Client: The target is a plasmid stabilization protein from Halobacteria: MNRSRTTRRVLLAGGAAAFGAAIAGCTGDSDSGSGSGSGDDNAVMAGTRNQPTAFVPEELEVSAGTTVTWEWGTDNHNIHVQNQPEGADWPGESEVFNEGHEYSYTFEIPGTYEYICQPHASRGMAGAIVVEE

The starting design is an 85-residue minibinder: NREARRRKDEFIAEMDRMSPEELARNFERLFDRVEDLADFSDEDYDDYEANLWAIRQARKHPSERLFRLVIYNIRKFFRRILAKL

Here is the predicted structure of the unmutated complex.
């Protein structure tokens, strides 16, 4: 029985772009100037019509004390925490849900929280919340 | 073509005879059968892997909610694939 088809490919997503410091031309760091995405932009889509296996935005910056809401725009996603700051205890949303689900968590401890969608890990469906003081 | 249609009909009949539990247990085998019937995109294989992962999760940590969702997603997957034929 042959398995090569399940091997993979993938990954992409625009971006993990950690906006590493754009070197030239950018002052003030255009990648997220305002620590929090913006007041009403503390939301992440788990899948959208155009990017059904991506977290959008892939990286979201917020200040400590901000509640982030994930909205499932497509089916078959979870939030599995891969890495988080010392002392943090974010459980993610480890069960799988379909379109229409919402999940929220309030981030208190500064640092970077990295997570994946386990069903779509082979597609590189991953995200990060960067919590600033 | 006529052979693909006949194979599609046989697949549907087999799947319709299965209980939800049988459908979940046979997901890989049913996928192998439908893979012979259609050209699959990379997205189709990714959806297969996602559903397979969810079935395995439902077996490790039984939950009635998760099981119903898995069955819904499996049926949705096969309906989408069969619509290509």

How does it sit?

Consultant: Every structure and outcome here is a computed estimate, not a measurement. Binder helices 3 and 4 face a mostly loop-built surface. On helix 3, Asp46 pairs with target Arg123, Ala50 meets Pro119 and His120, and Trp53 covers Val96, Gln118 and Pro119. On helix 4, Arg65 and Leu69 lie along the target's Glu95 to Asn98 stretch, Asn73 hydrogen-bonds to Asn98, and Lys76 pairs with Asp75.

Client: What happens with D47E and N73S together?

Consultant: The variant ranks lower, and its placement is uncertain. On the binder, Asp47 only grazes target His120, while Asn73 bonds to Asn98. Serine may be too short for that bond, but either replacement could be responsible.

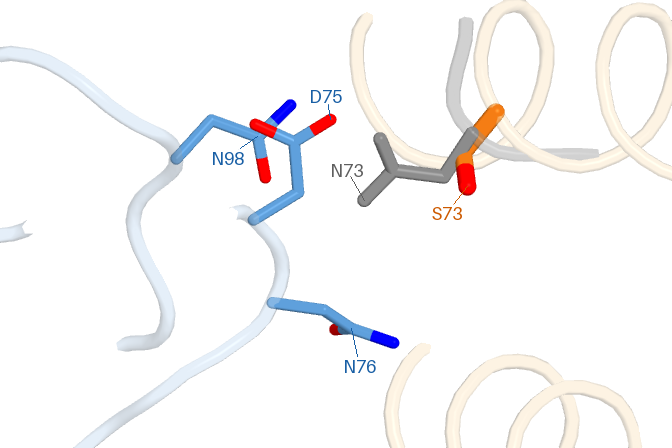
N73S laid onto the earlier pose near Asp75, Asn76 and Asn98, with the old side chain gray, the new orange and target residues blue. Only one of the repeated predictions is pictured each time, with dashes for its possible hydrogen bonds; the text goes by what most predictions agree on, which may be fewer bonds.

Client: And Y45F, in helix 3?

Consultant: It ranks far higher and becomes the working design. Neither ring keeps a consistent target contact, so contacts don't explain the gain. The binder settles differently, suggesting that removing the hydroxyl acts indirectly.

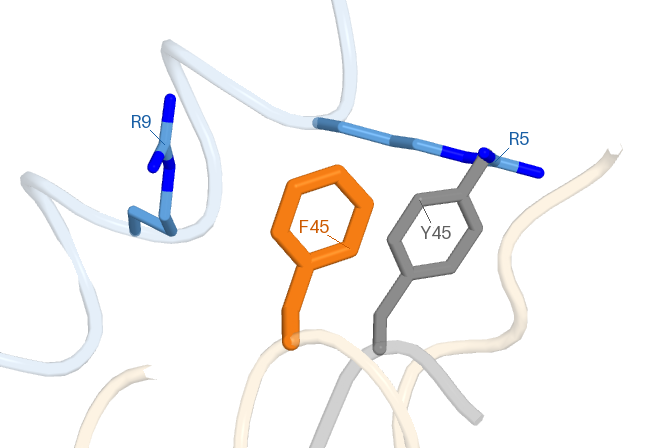
Y45F with target Arg5 and Arg9.

Client: What about A38M?

Consultant: The ranking is about level, so alanine stays. This binder loop position has no lasting target contact with either side chain.

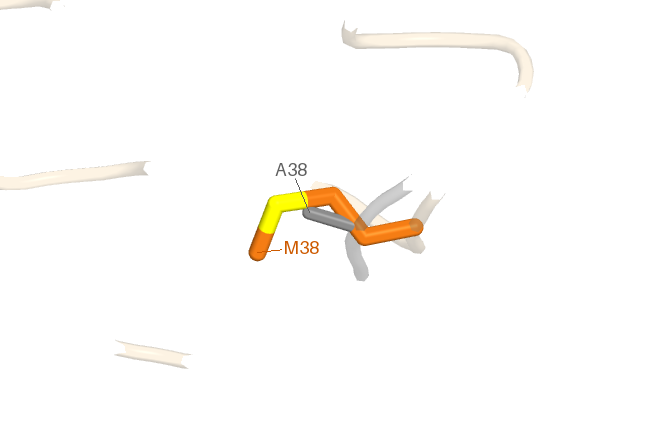
A38M, with no target residue close enough to draw.

Client: How does N51L fare?

Consultant: Far lower. Asn51, on helix 3, only brushes target Asn76, yet with leucine the binder cannot be placed reliably. Leucine's side chain cannot hydrogen-bond, which may suit that polar neighbor poorly.

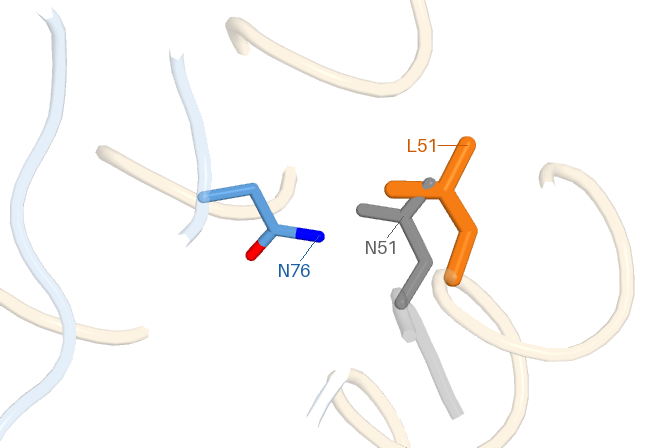
N51L beside target Asn76.

Client: And K76G?

Consultant: That ranks far lower, with no dependable binding position. Glycine removes the binder's salt bridge to target Asp75 and may also loosen helix 4.

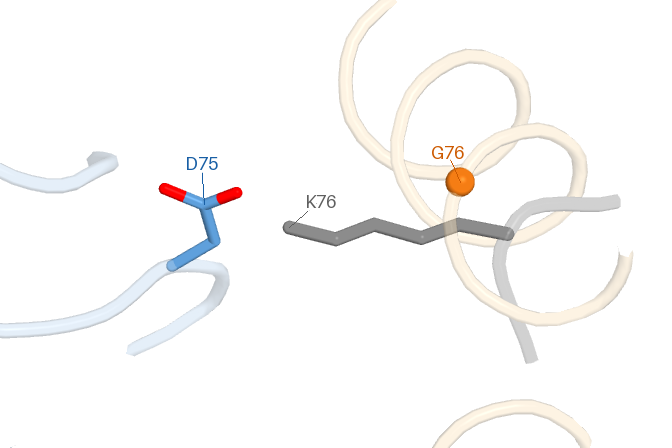
K76G beside target Asp75.

Client: What does D46S do?

Consultant: It ranks higher and is carried forward. Serine gives up the salt bridge to target Arg123 but still rests against it, and binder Asn51 gains a hydrogen bond to Asn76. The smaller, neutral side chain may let helix 3 seat better.

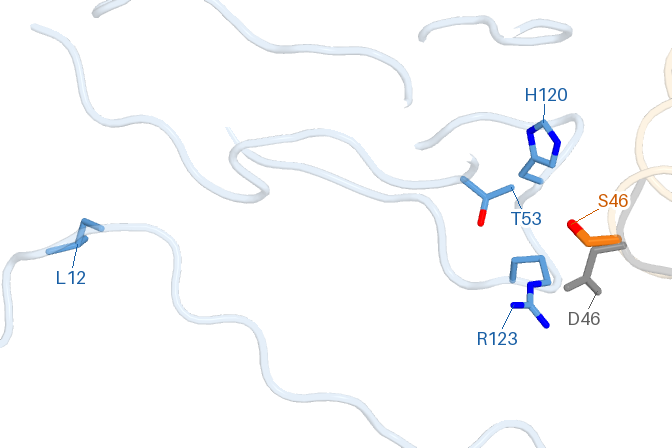
D46S with target Thr53, His120 and Arg123.

Client: Suppose R65E comes with K76F?

Consultant: The pair ranks far lower, leaving the docking unresolved. Binder Arg65 normally pairs with target Glu95, bonds to the Val96 backbone and leans on Phe97. Glutamate would face a like charge, while phenylalanine cannot replace Lys76's salt bridge to Asp75. Either could hurt.

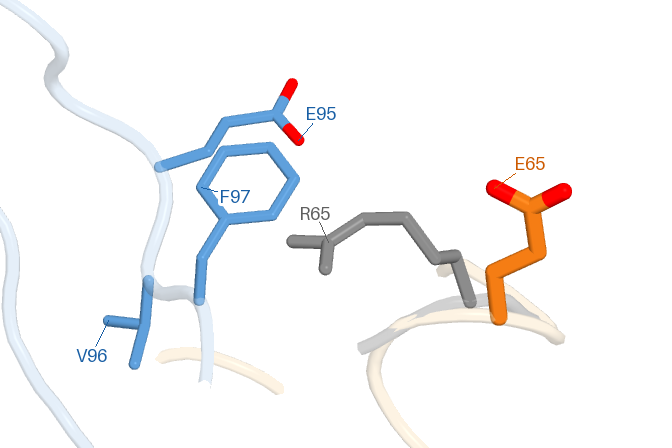
R65E laid onto the earlier pose near target Glu95, Val96 and Phe97.

Client: And S46A with R65M?

Consultant: This variant falls far lower and has no trustworthy pose. Alanine removes the binder's hydroxyl beside target Arg123. Methionine keeps much of Arg65's length but loses the charge facing Glu95 and the bond to Val96. Their effects can't be separated.

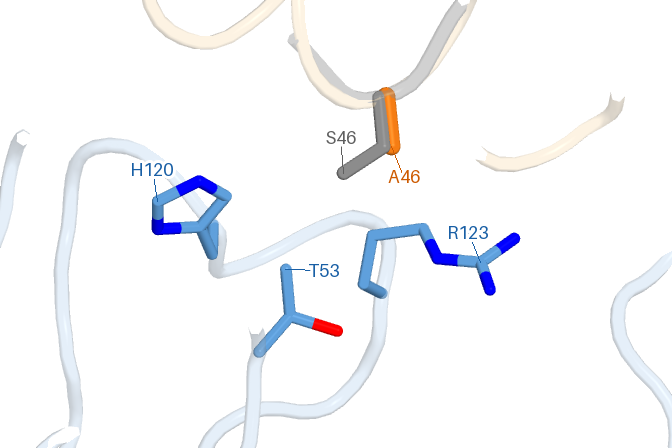
S46A laid onto the earlier pose near target Thr53, His120 and Arg123.

Client: What about Q57E?

Consultant: The ranking hardly moves, and glutamine stays. In this design, neither side chain at that helix 3 position engages the target consistently.

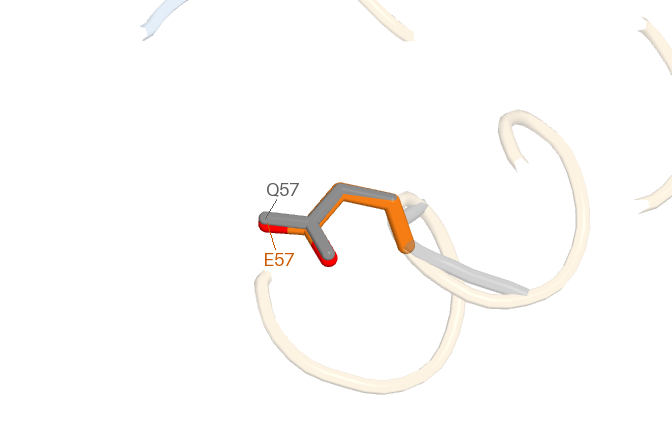
Q57E, with no target residue close enough to draw.

Client: How about S46I with R65M?

Consultant: Far lower, with the placement in doubt. Isoleucine puts branched bulk where binder Ser46 meets target Arg123, and methionine again cannot pair with Glu95. Sharing R65M with the earlier variant makes arginine's loss the likely cause, though it is never tested alone.

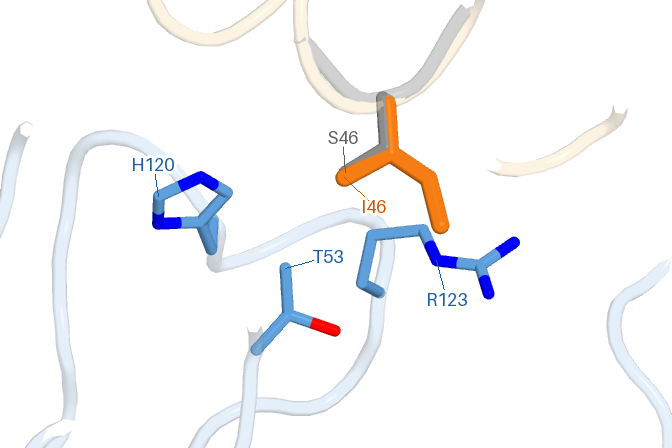
S46I laid onto the earlier pose near target Thr53, His120 and Arg123.

Client: And D36E?

Consultant: It ranks about the same and isn't kept. The longer side chain preserves the charge in a binder loop, and neither version holds on to the target.

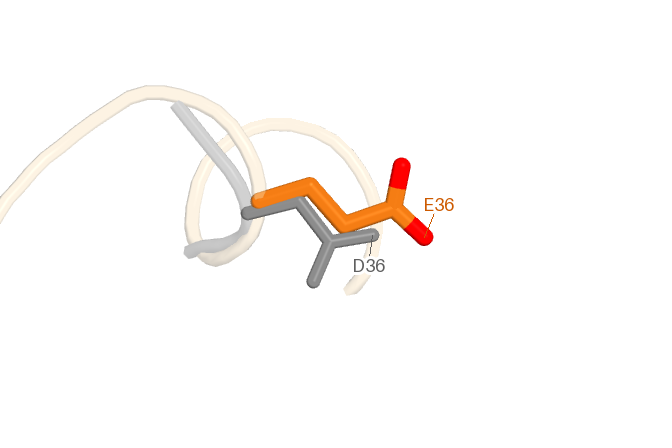
D36E, with no target residue close enough to draw.

Client: What comes of K8I with W53Y?

Consultant: The variant ranks higher, and both replacements join the working design. Position 8, in helix 1, has no regular target contact either way. Tyr53 keeps tryptophan's contacts with target Val96, Gln118 and Pro119 and adds a hydrogen bond to Gln118. Binder Ala50 now reaches Asn76, while Gln57 bonds to the Ser94 backbone and touches Glu95. The smaller ring may allow a closer fit, but the credit belongs to the pair.

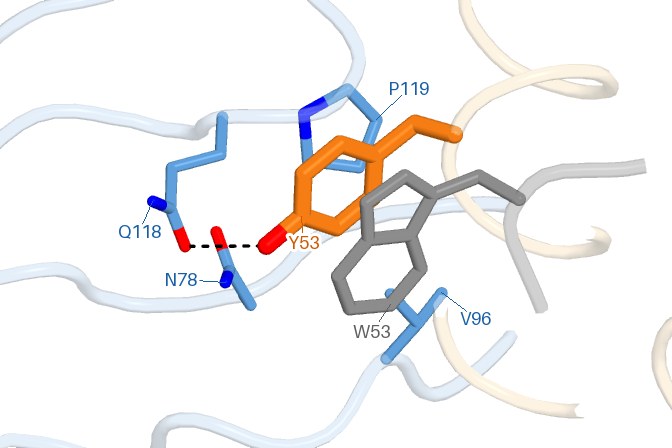
W53Y with target Asn78, Val96, Gln118 and Pro119.

Client: What about E35L?

Consultant: The ranking is essentially unchanged, so glutamate remains. Charged or hydrophobic, this binder loop residue forms no persistent target contact.

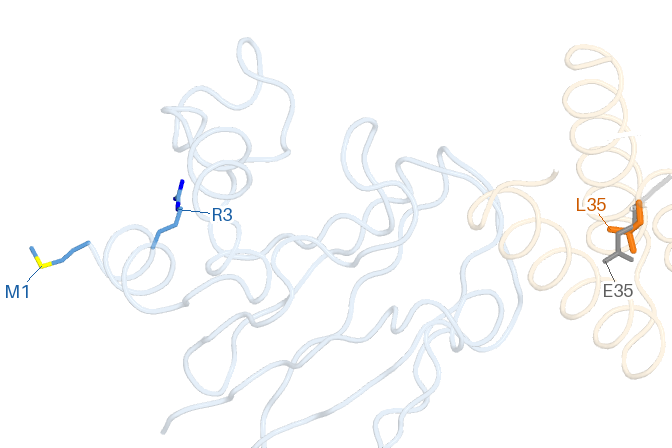
E35L with target Met1 and Arg3.

Client: And N51H?

Consultant: It ranks far lower, and no reliable pose emerges. Binder Asn51 by now hydrogen-bonds to target Asn76. Since polar histidine fares poorly, as leucine does, the amide's size and geometry probably matter beyond polarity alone.

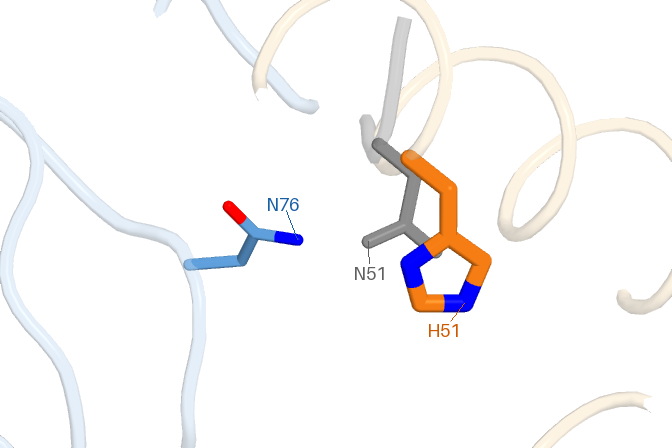
N51H laid onto the earlier pose beside target Asn76.

Client: How does L66W do?

Consultant: Far lower. Leu66, on helix 4, just skims target Val96, and with tryptophan the arrangement becomes uncertain. The large ring may crowd the interface or disturb the binder's own helices.

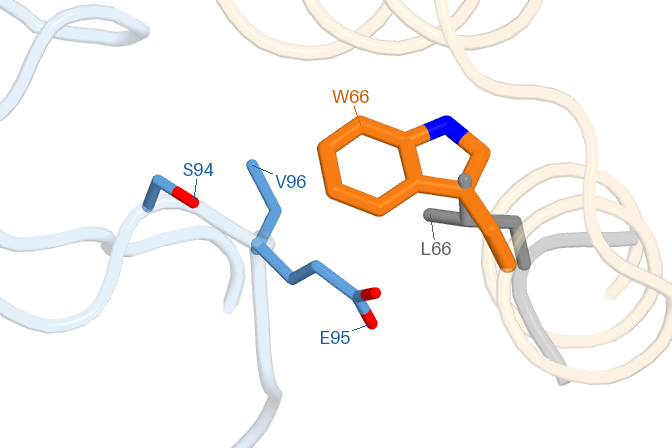
L66W with target Ser94, Glu95 and Val96.

Client: What if S46D and Y53W restore the original residues?

Consultant: That ranks far lower. The salt bridge to target Arg123 returns, but the hydrogen bond to Gln118 goes. Binder Ala50 loses Asn76, and Gln57 loses Ser94 and Glu95. Ile8 is still present, so this supports Ser46 and Tyr53 together.

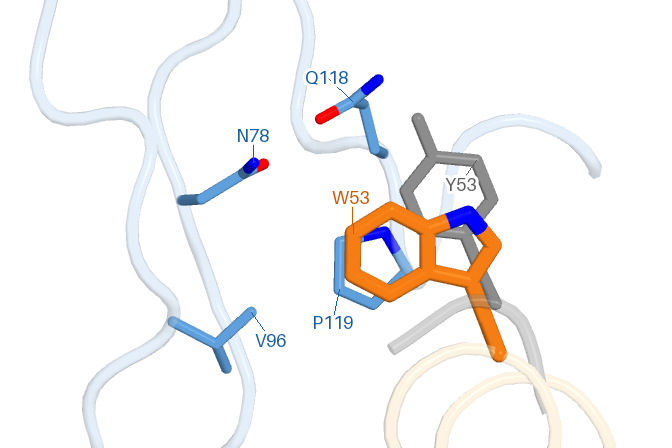
Y53W with target Asn78, Val96, Gln118 and Pro119.

Client: And A50I?

Consultant: The variant drops far lower, without a credible pose. Binder Ala50 nestles against target Asn76, Pro119 and His120, where there is probably no room for a branched side chain.

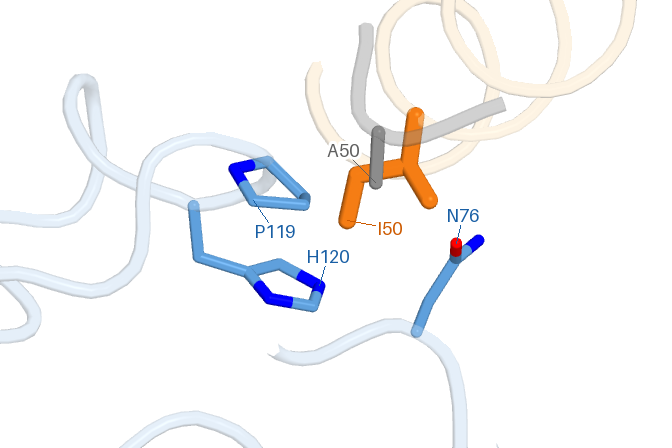
A50I laid onto the earlier pose near target Asn76, Pro119 and His120.

Client: What does L69F do?

Consultant: It ranks far lower. Phenylalanine keeps leucine's contacts with target Val96, Phe97 and Asn98 and also reaches Asn76, to which the binder's Ala50 backbone now bonds. However, Asn51 loses its bond to Asn76, and Gln57 loses Ser94 and Glu95. The ring seems to displace helix 3 from better interactions.

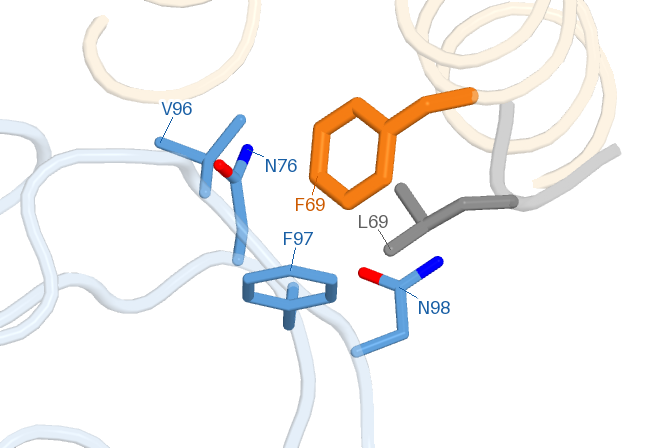
L69F with target Asn76, Val96, Phe97 and Asn98.

Client: Which design comes out best overall?

Consultant: The one carrying K8I, Y45F, D46S and W53Y, which ranks far higher than the start and has a confidently predicted interface: NREARRRIDEFIAEMDRMSPEELARNFERLFDRVEDLADFSDEDFSDYEANLYAIRQARKHPSERLFRLVIYNIRKFFRRILAKL

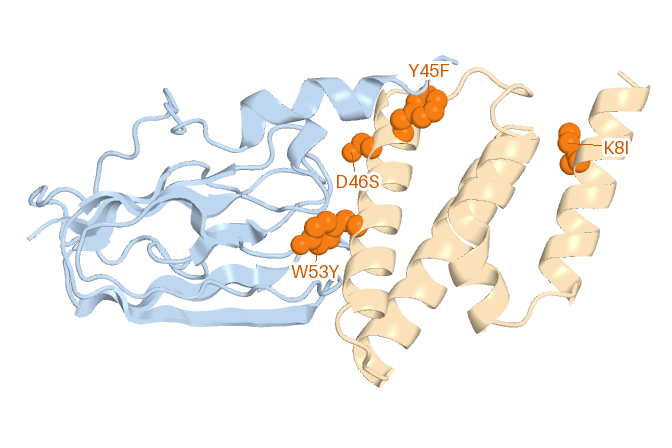
The final complex, with the target pale blue, the binder pale orange and changed side chains as orange spheres.

Client: So what does this target want from a binder?

Consultant: On helix 3, the predictions favor small residues and well-placed hydrogen bonds: Ser46 against target Arg123, Ala50 against Asn76, Pro119 and His120, and Asn51 bonding to Asn76. Tyr53, favored alongside other replacements, covers Val96 and Pro119 and bonds to Gln118. The final model also has binder Glu49 bonding to Ser122, and Gln57 to the Ser94 and Val96 backbones. Phe45 helps without a clear contact.

On helix 4, they favor positive Arg65 and Lys76 opposite target Glu95 and Asp75, Leu69 against Val96, Phe97 and Asn98, and Asn73 bonding to Asn98, though the evidence for Arg65 and Asn73 comes from paired replacements. They disfavor extra bulk at binder positions 50, 66 and 69, leucine or histidine at 51, and removing those positive charges. An added salt bridge or a larger contact surface is no advantage in these models if it costs the surrounding fit.